User: The target is a ChsH2 C-terminal OB-fold domain-containing protein: MPVFPIERDSASAEFLDGTKRGEFLLVRDTETGEILSPQFDVSVQPDRYTRVPAAGTGTVVSWSVVHQRGLDGAVHRLPVGIVELDEGPWWWTSFPGADPAADLFGARVKVAFEVLGEAEAAEAIPFFELV

The starting minibinder is: NSEPVDAKVKLKNITLREIGGVQELRGKLEIELPDFGDSFEVDLVIRSKDPDVDLLSDEVLKDYIKNALAVVLFPGDPYAADLVKVDLEIDEVQ

Structure prediction before any mutation:
């Protein structure tokens, strides 16, 4: 199963600068006070929508397990799913440290980061792990 | 900034249960990425406490599968869900 490298652009650059600093950035609507997912494009109204640091904590509300056979013939299992962040937004993520056989519903999780890629192409990848 | 990846997905061996007010759908996804000549399988488990969500609806399943694949294929991209296009075929419900 392929994994595609991140190609940052003007919409994603600030979020990815955040992950390189160990920060998980959400979006705040400064007119309503609403907190929005990282996917929301702040450039549509940059005076209204700003990226803001988050606690990086939440609760698993749904999950799946990806099973694939690796080149060594072993089956590799990766839990993925939805975190309801304490600030409100839902975020799709992986849980690579979680037991693939465990029921993750309702588990408390916190963001961590892994650097992938080399030199200037390196990006910090957010993932979530059980608290 | 990547073009969407086409995923042909067949969902099979579906079971649906309700346990303590939580709906649970289980199934097996057979996934093909025709532009890359690649295929793989996923064991799918979806749980929801939302009484208004129909876990058997085509829209709900496509959205879930699209996002799960996006996390795997485009790790760390905040726009990953927009990079996967799912064509879902549901084989049978048990």
């Amino acid at each position: 199963m392929p994994v595609f490298p991140i190609e940052r652009d003007s919409a994603s650059a600030e979020f990815l600068d955040g992950t390189k600093r160990g920060e998980f950035l959400l979006v705040r609507d400064t007119e309503t006070g609403e907190i929005l997912s990282p996917q929301f494009d702040v450039s549509v109204q940059p005076d209204r929508y700003t990226r803001v640091p988050a606690a990086g904590t939440g609760t698993v509300v749904s999950w799946s397990v990806v099973h694939q056979r690796g080149l060594d013939g072993a089956v590799h299992r990766l839990p993925v799913g939805i975190v309801e962040l304490d600030e409100g937004p839902w975020w799709w993520t992986s849980f690579p440290g979680a037991d693939p056989a465990a029921d993750l519903f309702g588990a408390r999780v916190k963001v961590a980061f892994e650097v992938l890629g080399e030199a200037e192409a390196a990006e910090a990848i957010p993932f979530f792990e059980l608290v | 900034n990547s073009e969407p990846v086409d995923a042909k997905v067949k969902l099979k061996n579906i079971t649906l249960r309700e346990i303590g007010g939580v709906q649970e759908l289980r199934g097996k996804l057979e996934i093909e990425l025709p532009d890359f000549g690649d295929s793989f399988e996923v064991d799918l488990v979806i749980r929801s406490k939302d009484p208004d969500v129909d876990l058997l609806s085509d829209e709900v399943l496509k959205d879930y599968i699209k996002n799960a694949l996006a996390v795997v294929l485009f790790p760390g991209d905040p726009y990953a869900a927009d990079l996967v296009k799912v064509d879902l075929e549901i084989d049978e419900v048990q």

Every structure and binding outcome here comes from prediction rather than measurement. Is the S2N variant a gain or a loss for binding?

Model: A predicted gain. The binder's Ser2, in the N-terminal loop, only grazes target Glu7. Asn2 rests against Glu7 and hydrogen-bonds to the backbone of target Pro5, probably helped by its longer reach. This variant becomes the parent sequence.

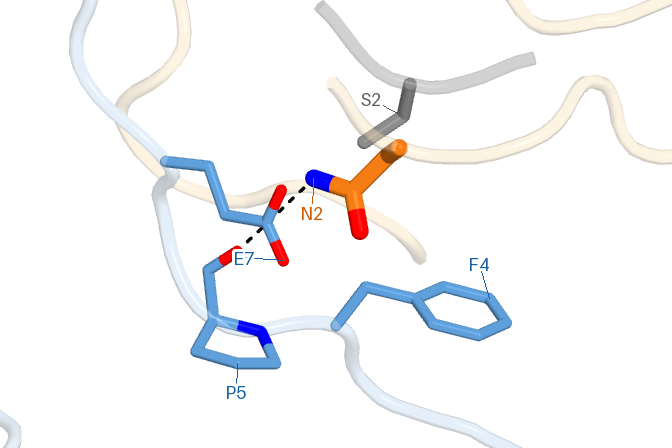
S2N beside target Phe4, Pro5 and Glu7, with the old side chain gray, the new one orange and target residues blue. Throughout, dashed lines are the polar contacts of just the one model drawn; the text follows the consensus of the predictions, so the two can differ.

User: How does D43P fare compared with the parent sequence?

Model: It is predicted to fare worse. Asp43, in binder strand 4, pairs its backbone with target Val65 and hydrogen-bonds to target His67. Proline, lacking both a backbone NH and a polar side chain, still touches His67 but makes neither bond. New backbone pairing farther along the strand apparently cannot compensate, so Asp43 stays.

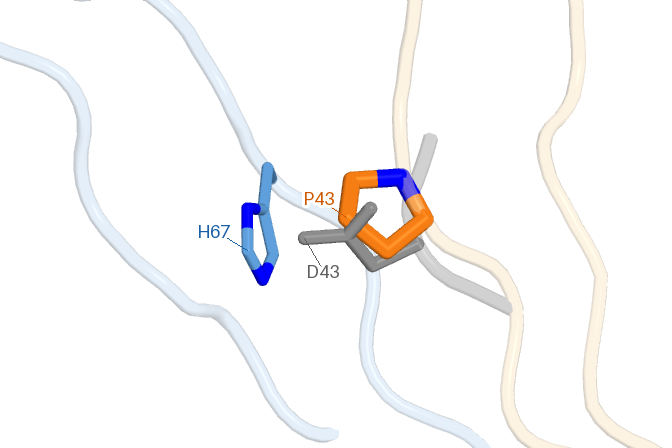
D43P near target His67, with the old binder laid onto the new pose.

User: Suppose N67V and D77M are introduced together. What happens to binding?

Model: It is expected to weaken sharply. Val67 in binder helix 1 lies against target Trp92, as Asn67 does, and the binder's loop residue Met77 makes fuller contact with target Ile6 than Asp77. Elsewhere, binder Asn2 loses its hold on target Pro5 and Glu7, and binder Arg47 loses a backbone hydrogen bond to target Ser62. This variant cannot apportion the blame, and neither mutation is kept.

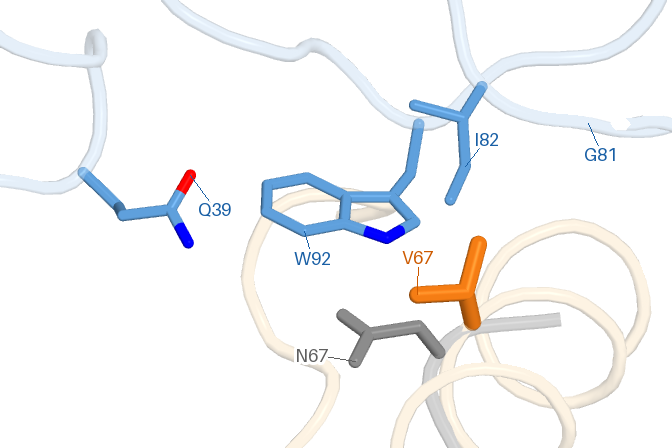
N67V with target Gln39, Gly81, Ile82 and Trp92.

User: Is the Y64S variant worth pursuing?

Model: No, its modelled binding is worse. From helix 1, the binder's Tyr64 presses against target Ser62, Ile82 and Trp92, and hydrogen-bonds to target Ser62, Ser64 and the Trp63 backbone. A serine seems too short to span that gap and merely brushes Trp92.

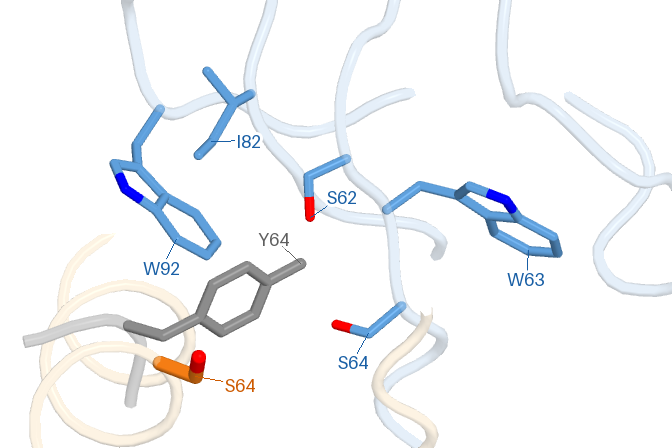
Y64S with target Ser62, Trp63, Ser64, Ile82 and Trp92.

User: Gain, loss or no change from V45T?

Model: Essentially no change is predicted. Like valine, Thr45 in binder strand 4 contacts target Trp63 and bonds through its backbone to target Ser64, although the backbone bonds to Ser62 and Trp63 disappear. Threonine's similar branched shape suits a strand, which may explain the tolerance. The parent sequence keeps Val45.

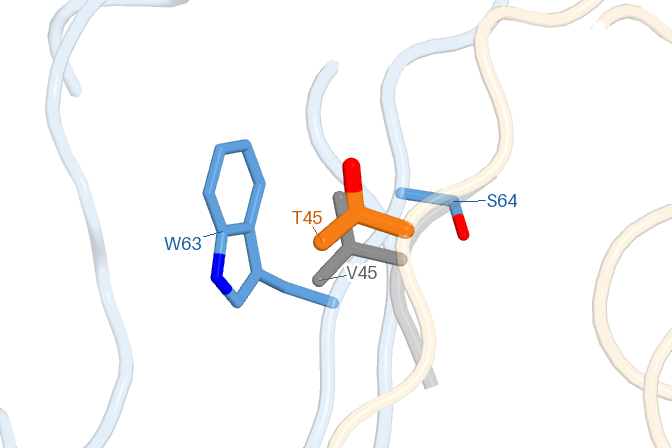
V45T beside target Trp63 and Ser64.

User: True or false: V71F would boost affinity for the target.

Model: False; predicted affinity falls steeply. Val71 in binder helix 1 nestles among target Val80, Trp92, Thr93 and Ser94. Phenylalanine loses Ser94, and the binder's Asn2, Phe36 and Phe40 also lose contacts while strand 4 gains backbone pairing. The ring may be too bulky to fit without shifting the binder, so Val71 stays.

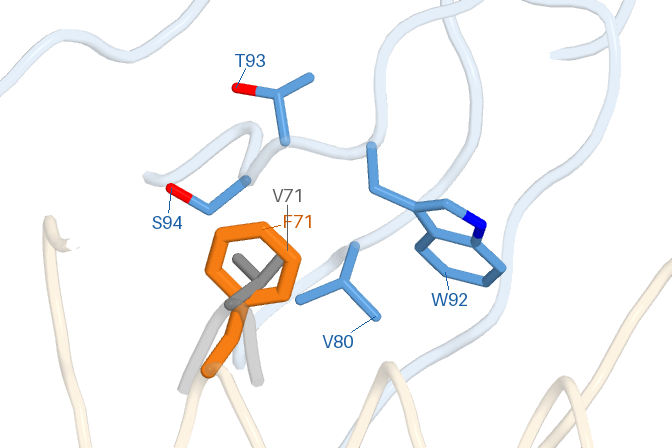
V71F among target Val80, Trp92, Thr93 and Ser94.

User: In your view, is F36Y a gain or a loss?

Model: Seemingly neither; the prediction is a wash. Either ring at this binder loop position lies against target Pro2 and Phe4, and the added hydroxyl finds no hydrogen-bond partner on the target. Phe36 is retained.

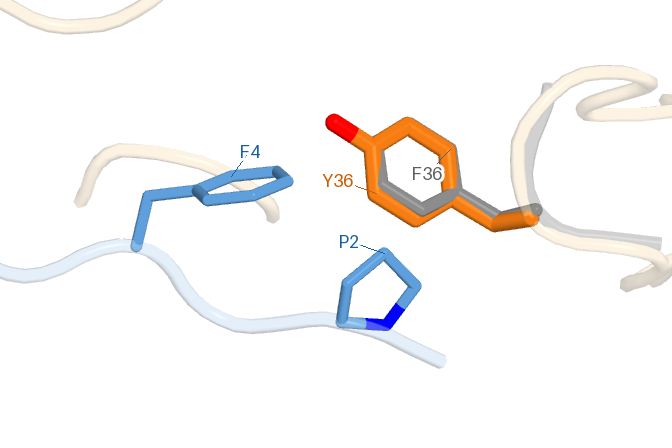
F36Y beside target Pro2 and Phe4.

User: How does the A68D variant compare with the parent sequence?

Model: It fares better in the predictions. Ala68 in binder helix 1 touches target Trp92, whereas Asp68 contacts target Val80 and hydrogen-bonds to target Ser64. The binder's Tyr64 gives up its bonds to target Ser62 and Ser64, but the longer, polar side chain at 68 appears to repay that cost. This is the new parent sequence.

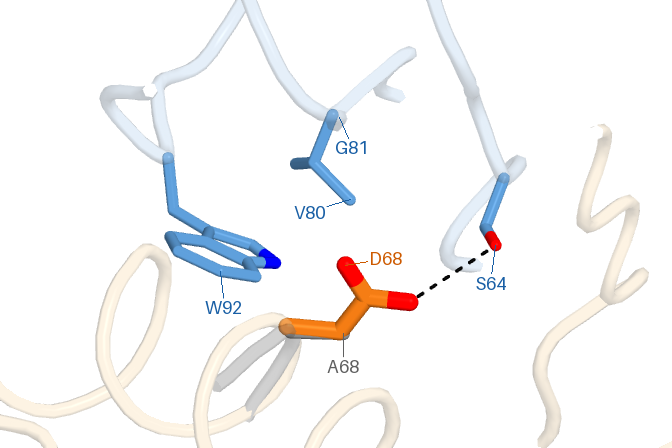
A68D with target Ser64, Val80, Gly81 and Trp92.

User: What would happen to binding with N67V alone?

Model: It would be expected to weaken. In this parent sequence, binder Asn67 hydrogen-bonds to target Gln39 as well as touching target Trp92. Valine has no amide and keeps only the Trp92 contact, while binder Tyr79 loses its links to target Phe40 and Asp41. The asparagine may help seat this edge of the interface, and it stays.

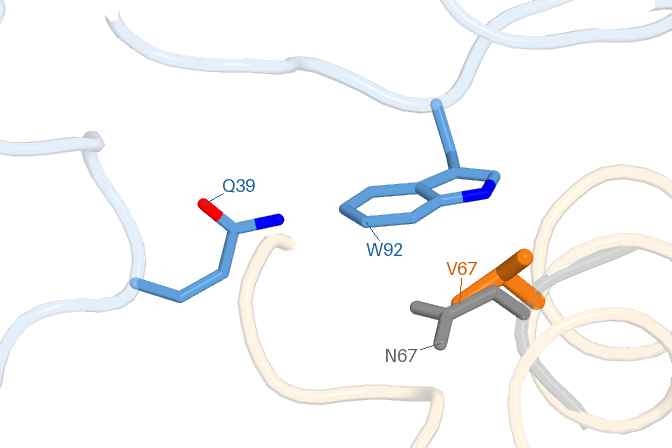
N67V beside target Gln39 and Trp92.

User: Is a variant combining D43N and Y79F worth pursuing?

Model: Not for binding, which is computed to be about the same. Binder Asn43 preserves the hydrogen bonds to target Val65 and His67, suggesting that the charge is dispensable. In the binder's loop, Phe79 loses tyrosine's hydrogen bonds to target Arg51 and the backbones of target Ala11 and Phe40, but its ring sits against target Ala11, Ser12, Gln39, Phe40 and Asp41. The two effects could be small or could cancel. Neither mutation is adopted here.

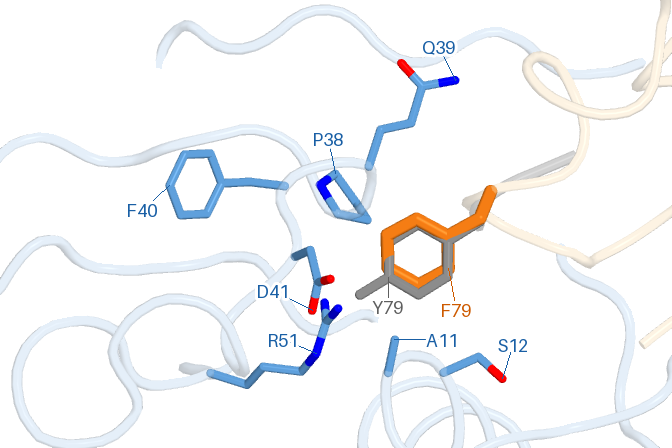
Y79F with target Ala11, Ser12, Pro38, Gln39, Phe40, Asp41 and Arg51.

User: Gain, loss or no change from E41P?

Model: A computed gain. Pro41 in binder strand 4 keeps glutamate's backbone hydrogen bond with target His67 and also nestles against that residue. Proline can still accept a bond through its carbonyl, and its rigidity may steady the strand. Binder Val45 also gains a backbone bond to target Ser64, and binder Tyr64 a contact with target Trp92. E41P joins the parent sequence.

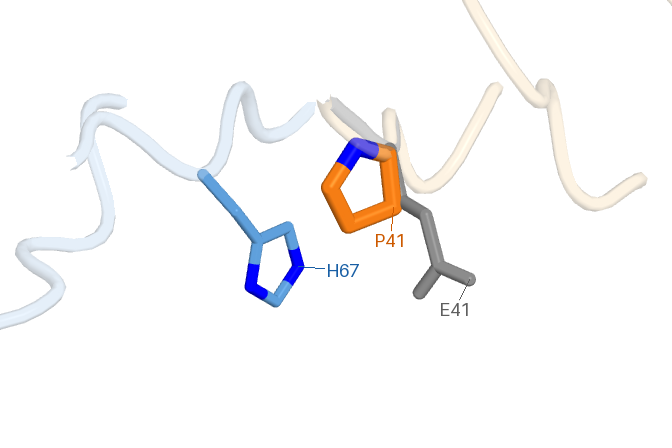
E41P beside target His67.

User: True or false: D68M together with Y79F would raise affinity.

Model: True, predicted affinity goes up. Binder Met68 trades aspartate's hydrogen bond to target Ser64 for a hydrophobic patch formed by target Val66, Val80 and Trp92. Binder Phe79 again sheds tyrosine's hydrogen bonds while keeping its ring contacts. The binder's Tyr64 regains its bond to target Ser62, and its Pro78 backbone bonds to target Gln39 in place of Asn67. Methionine's fit is a plausible cause, but neither mutation is tested alone. Both carry forward.

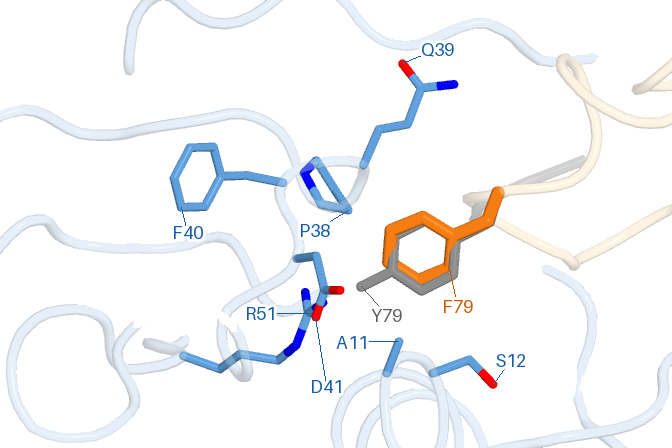
Y79F among target Ala11, Ser12, Pro38, Gln39, Phe40, Asp41 and Arg51.

User: Does V42L look like a gain or a loss?

Model: A large predicted loss. Both valine and leucine at this position in binder strand 4 touch target Val66, though binder Pro78 loses its bond and contact with target Gln39. Valine's compact, branched shape may suit the strand better, but the contacts do not explain so large a drop. Val42 remains.

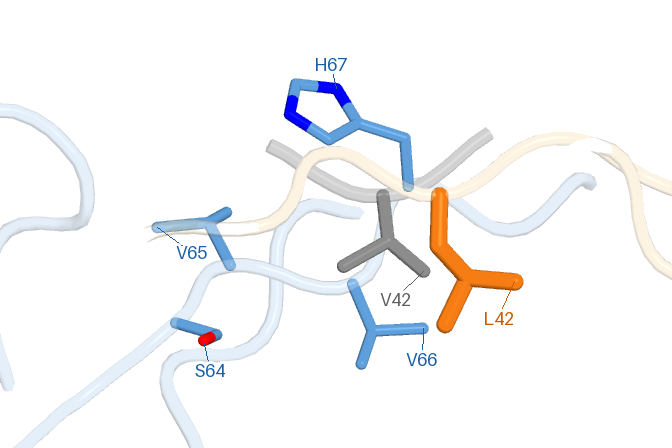
V42L with target Ser64, Val65, Val66 and His67.

User: How does N1Q fare against the parent sequence?

Model: About equally, by prediction. The binder's Asn1 makes a backbone hydrogen bond to target Glu7, which Gln1 only skims. A bond at a chain end, where the backbone tends to be mobile, may be worth little. Asn1 stays.

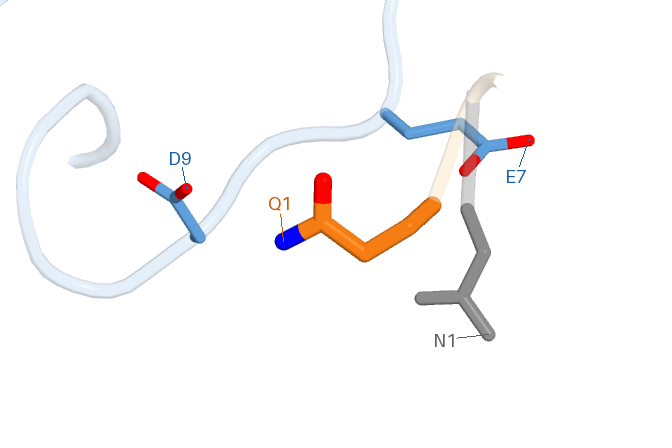
N1Q near target Glu7 and Asp9.

User: Suppose the binder carries V71N. What happens to binding?

Model: Little change is expected. Binder Asn71 still touches target Val80 and Thr93, and exchanges valine's packing with target Trp92 and Ser94 for a hydrogen bond to the Trp92 backbone. Set beside V71F, this suggests that size matters more here than hydrophobicity. The parent sequence keeps valine.

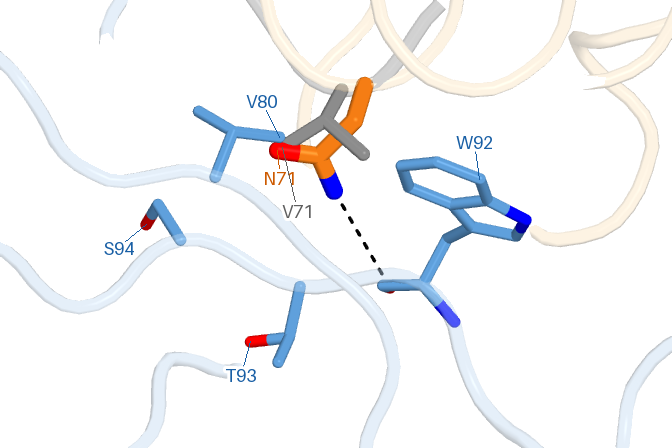
V71N among target Val80, Trp92, Thr93 and Ser94.

User: Is Y64F worth pursuing for binding?

Model: No, it is modelled to bind worse. Binder Phe64 still lies against target Ser62 and Trp92 but cannot hydrogen-bond to Ser62, and binder Met68 loses touch with Trp92. Since serine also falls short, the position seems to favor a ring and a hydroxyl together. Tyr64 stays.

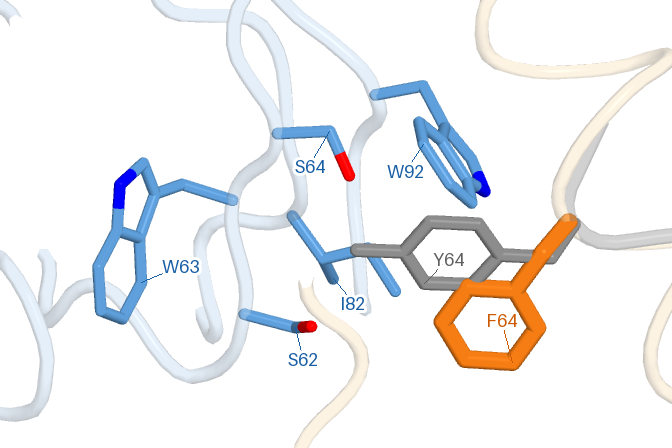
Y64F with target Ser62, Trp63, Ser64, Ile82 and Trp92.

User: Gain, loss or no change from D38R?

Model: No real change in the prediction. Asp38 in binder strand 4 hydrogen-bonds to the backbone of target Met1, while arginine only brushes target Met1 and Pro2. That bond and the negative charge both appear to matter little. The mutation is not kept.

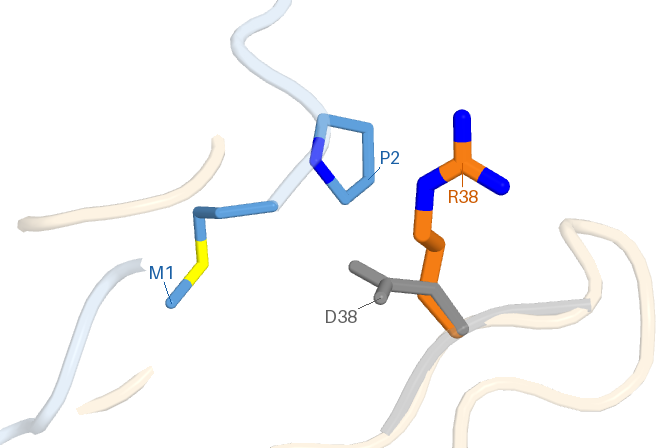
D38R near target Met1 and Pro2.

User: True or false: D43W would boost affinity.

Model: False; computed affinity drops sharply. Binder Trp43 keeps the backbone pairing with target Val65 and touches target His67, but loses the hydrogen bond to it. The binder's Val22 and Lys49 also part from target Phe105, and its Val45 loses the bond to target Ser64. Proline and tryptophan both forfeit the His67 bond that aspartate and asparagine make, so that bond probably matters, and bulk may add to the cost. Asp43 stays.

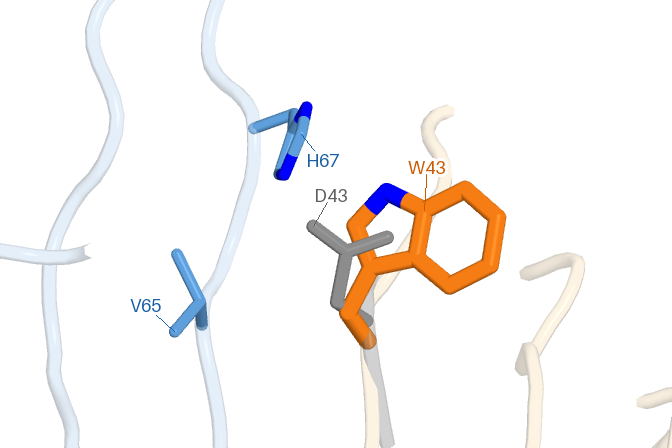
D43W beside target Val65 and His67.

User: Which design is best overall?

Model: The one carrying S2N, E41P, A68M and Y79F relative to the start. It is predicted to bind far better than the starting design, with a confidently modelled interface.

Its sequence is: NNEPVDAKVKLKNITLREIGGVQELRGKLEIELPDFGDSFPVDLVIRSKDPDVDLLSDEVLKDYIKNMLAVVLFPGDPFAADLVKVDLEIDEVQ

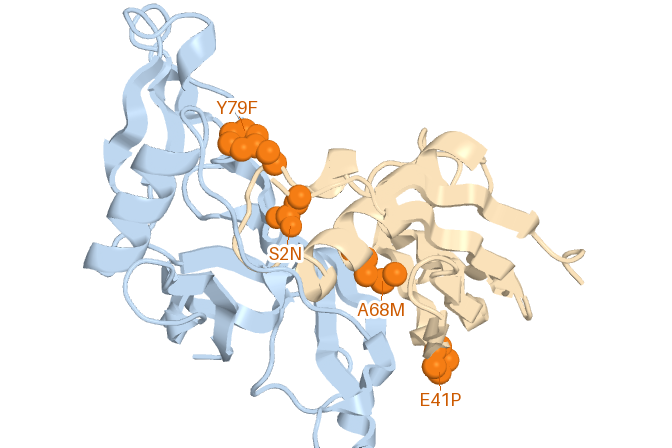
The final complex, with the target pale blue, the binder pale orange and side chains that differ from the start as orange spheres.

User: What does this target want from a binder?

Model: The predictions favor a binder strand bonded through its backbone along target Ser62 to His67. On that strand they prefer proline at 41, valine at 42 against target Val66, and a small hydrogen-bonding side chain at 43 for His67. Farther along, binder Arg47 forms a salt bridge with target Asp103, though no variant tests it.

On the binder's helix, which covers target Val80 and Trp92, they favor tyrosine at 64, asparagine at 67 and a compact residue at 71. Hydrophobic methionine at 68 does well together with phenylalanine at 79, whose ring lies by target Gln39 to Asp41. Near the target's N-terminus, asparagine is preferred to serine at binder position 2, and binder Phe36, Leu73 and Phe74 gather around target Phe4.

The predictions argue against proline or tryptophan at binder position 43, leucine at 42, phenylalanine at 71, valine at 67, and removing either the ring or the hydroxyl of Tyr64. The substitutions tried at 1, 36, 38 and 45 are tolerated but bring no predicted gain.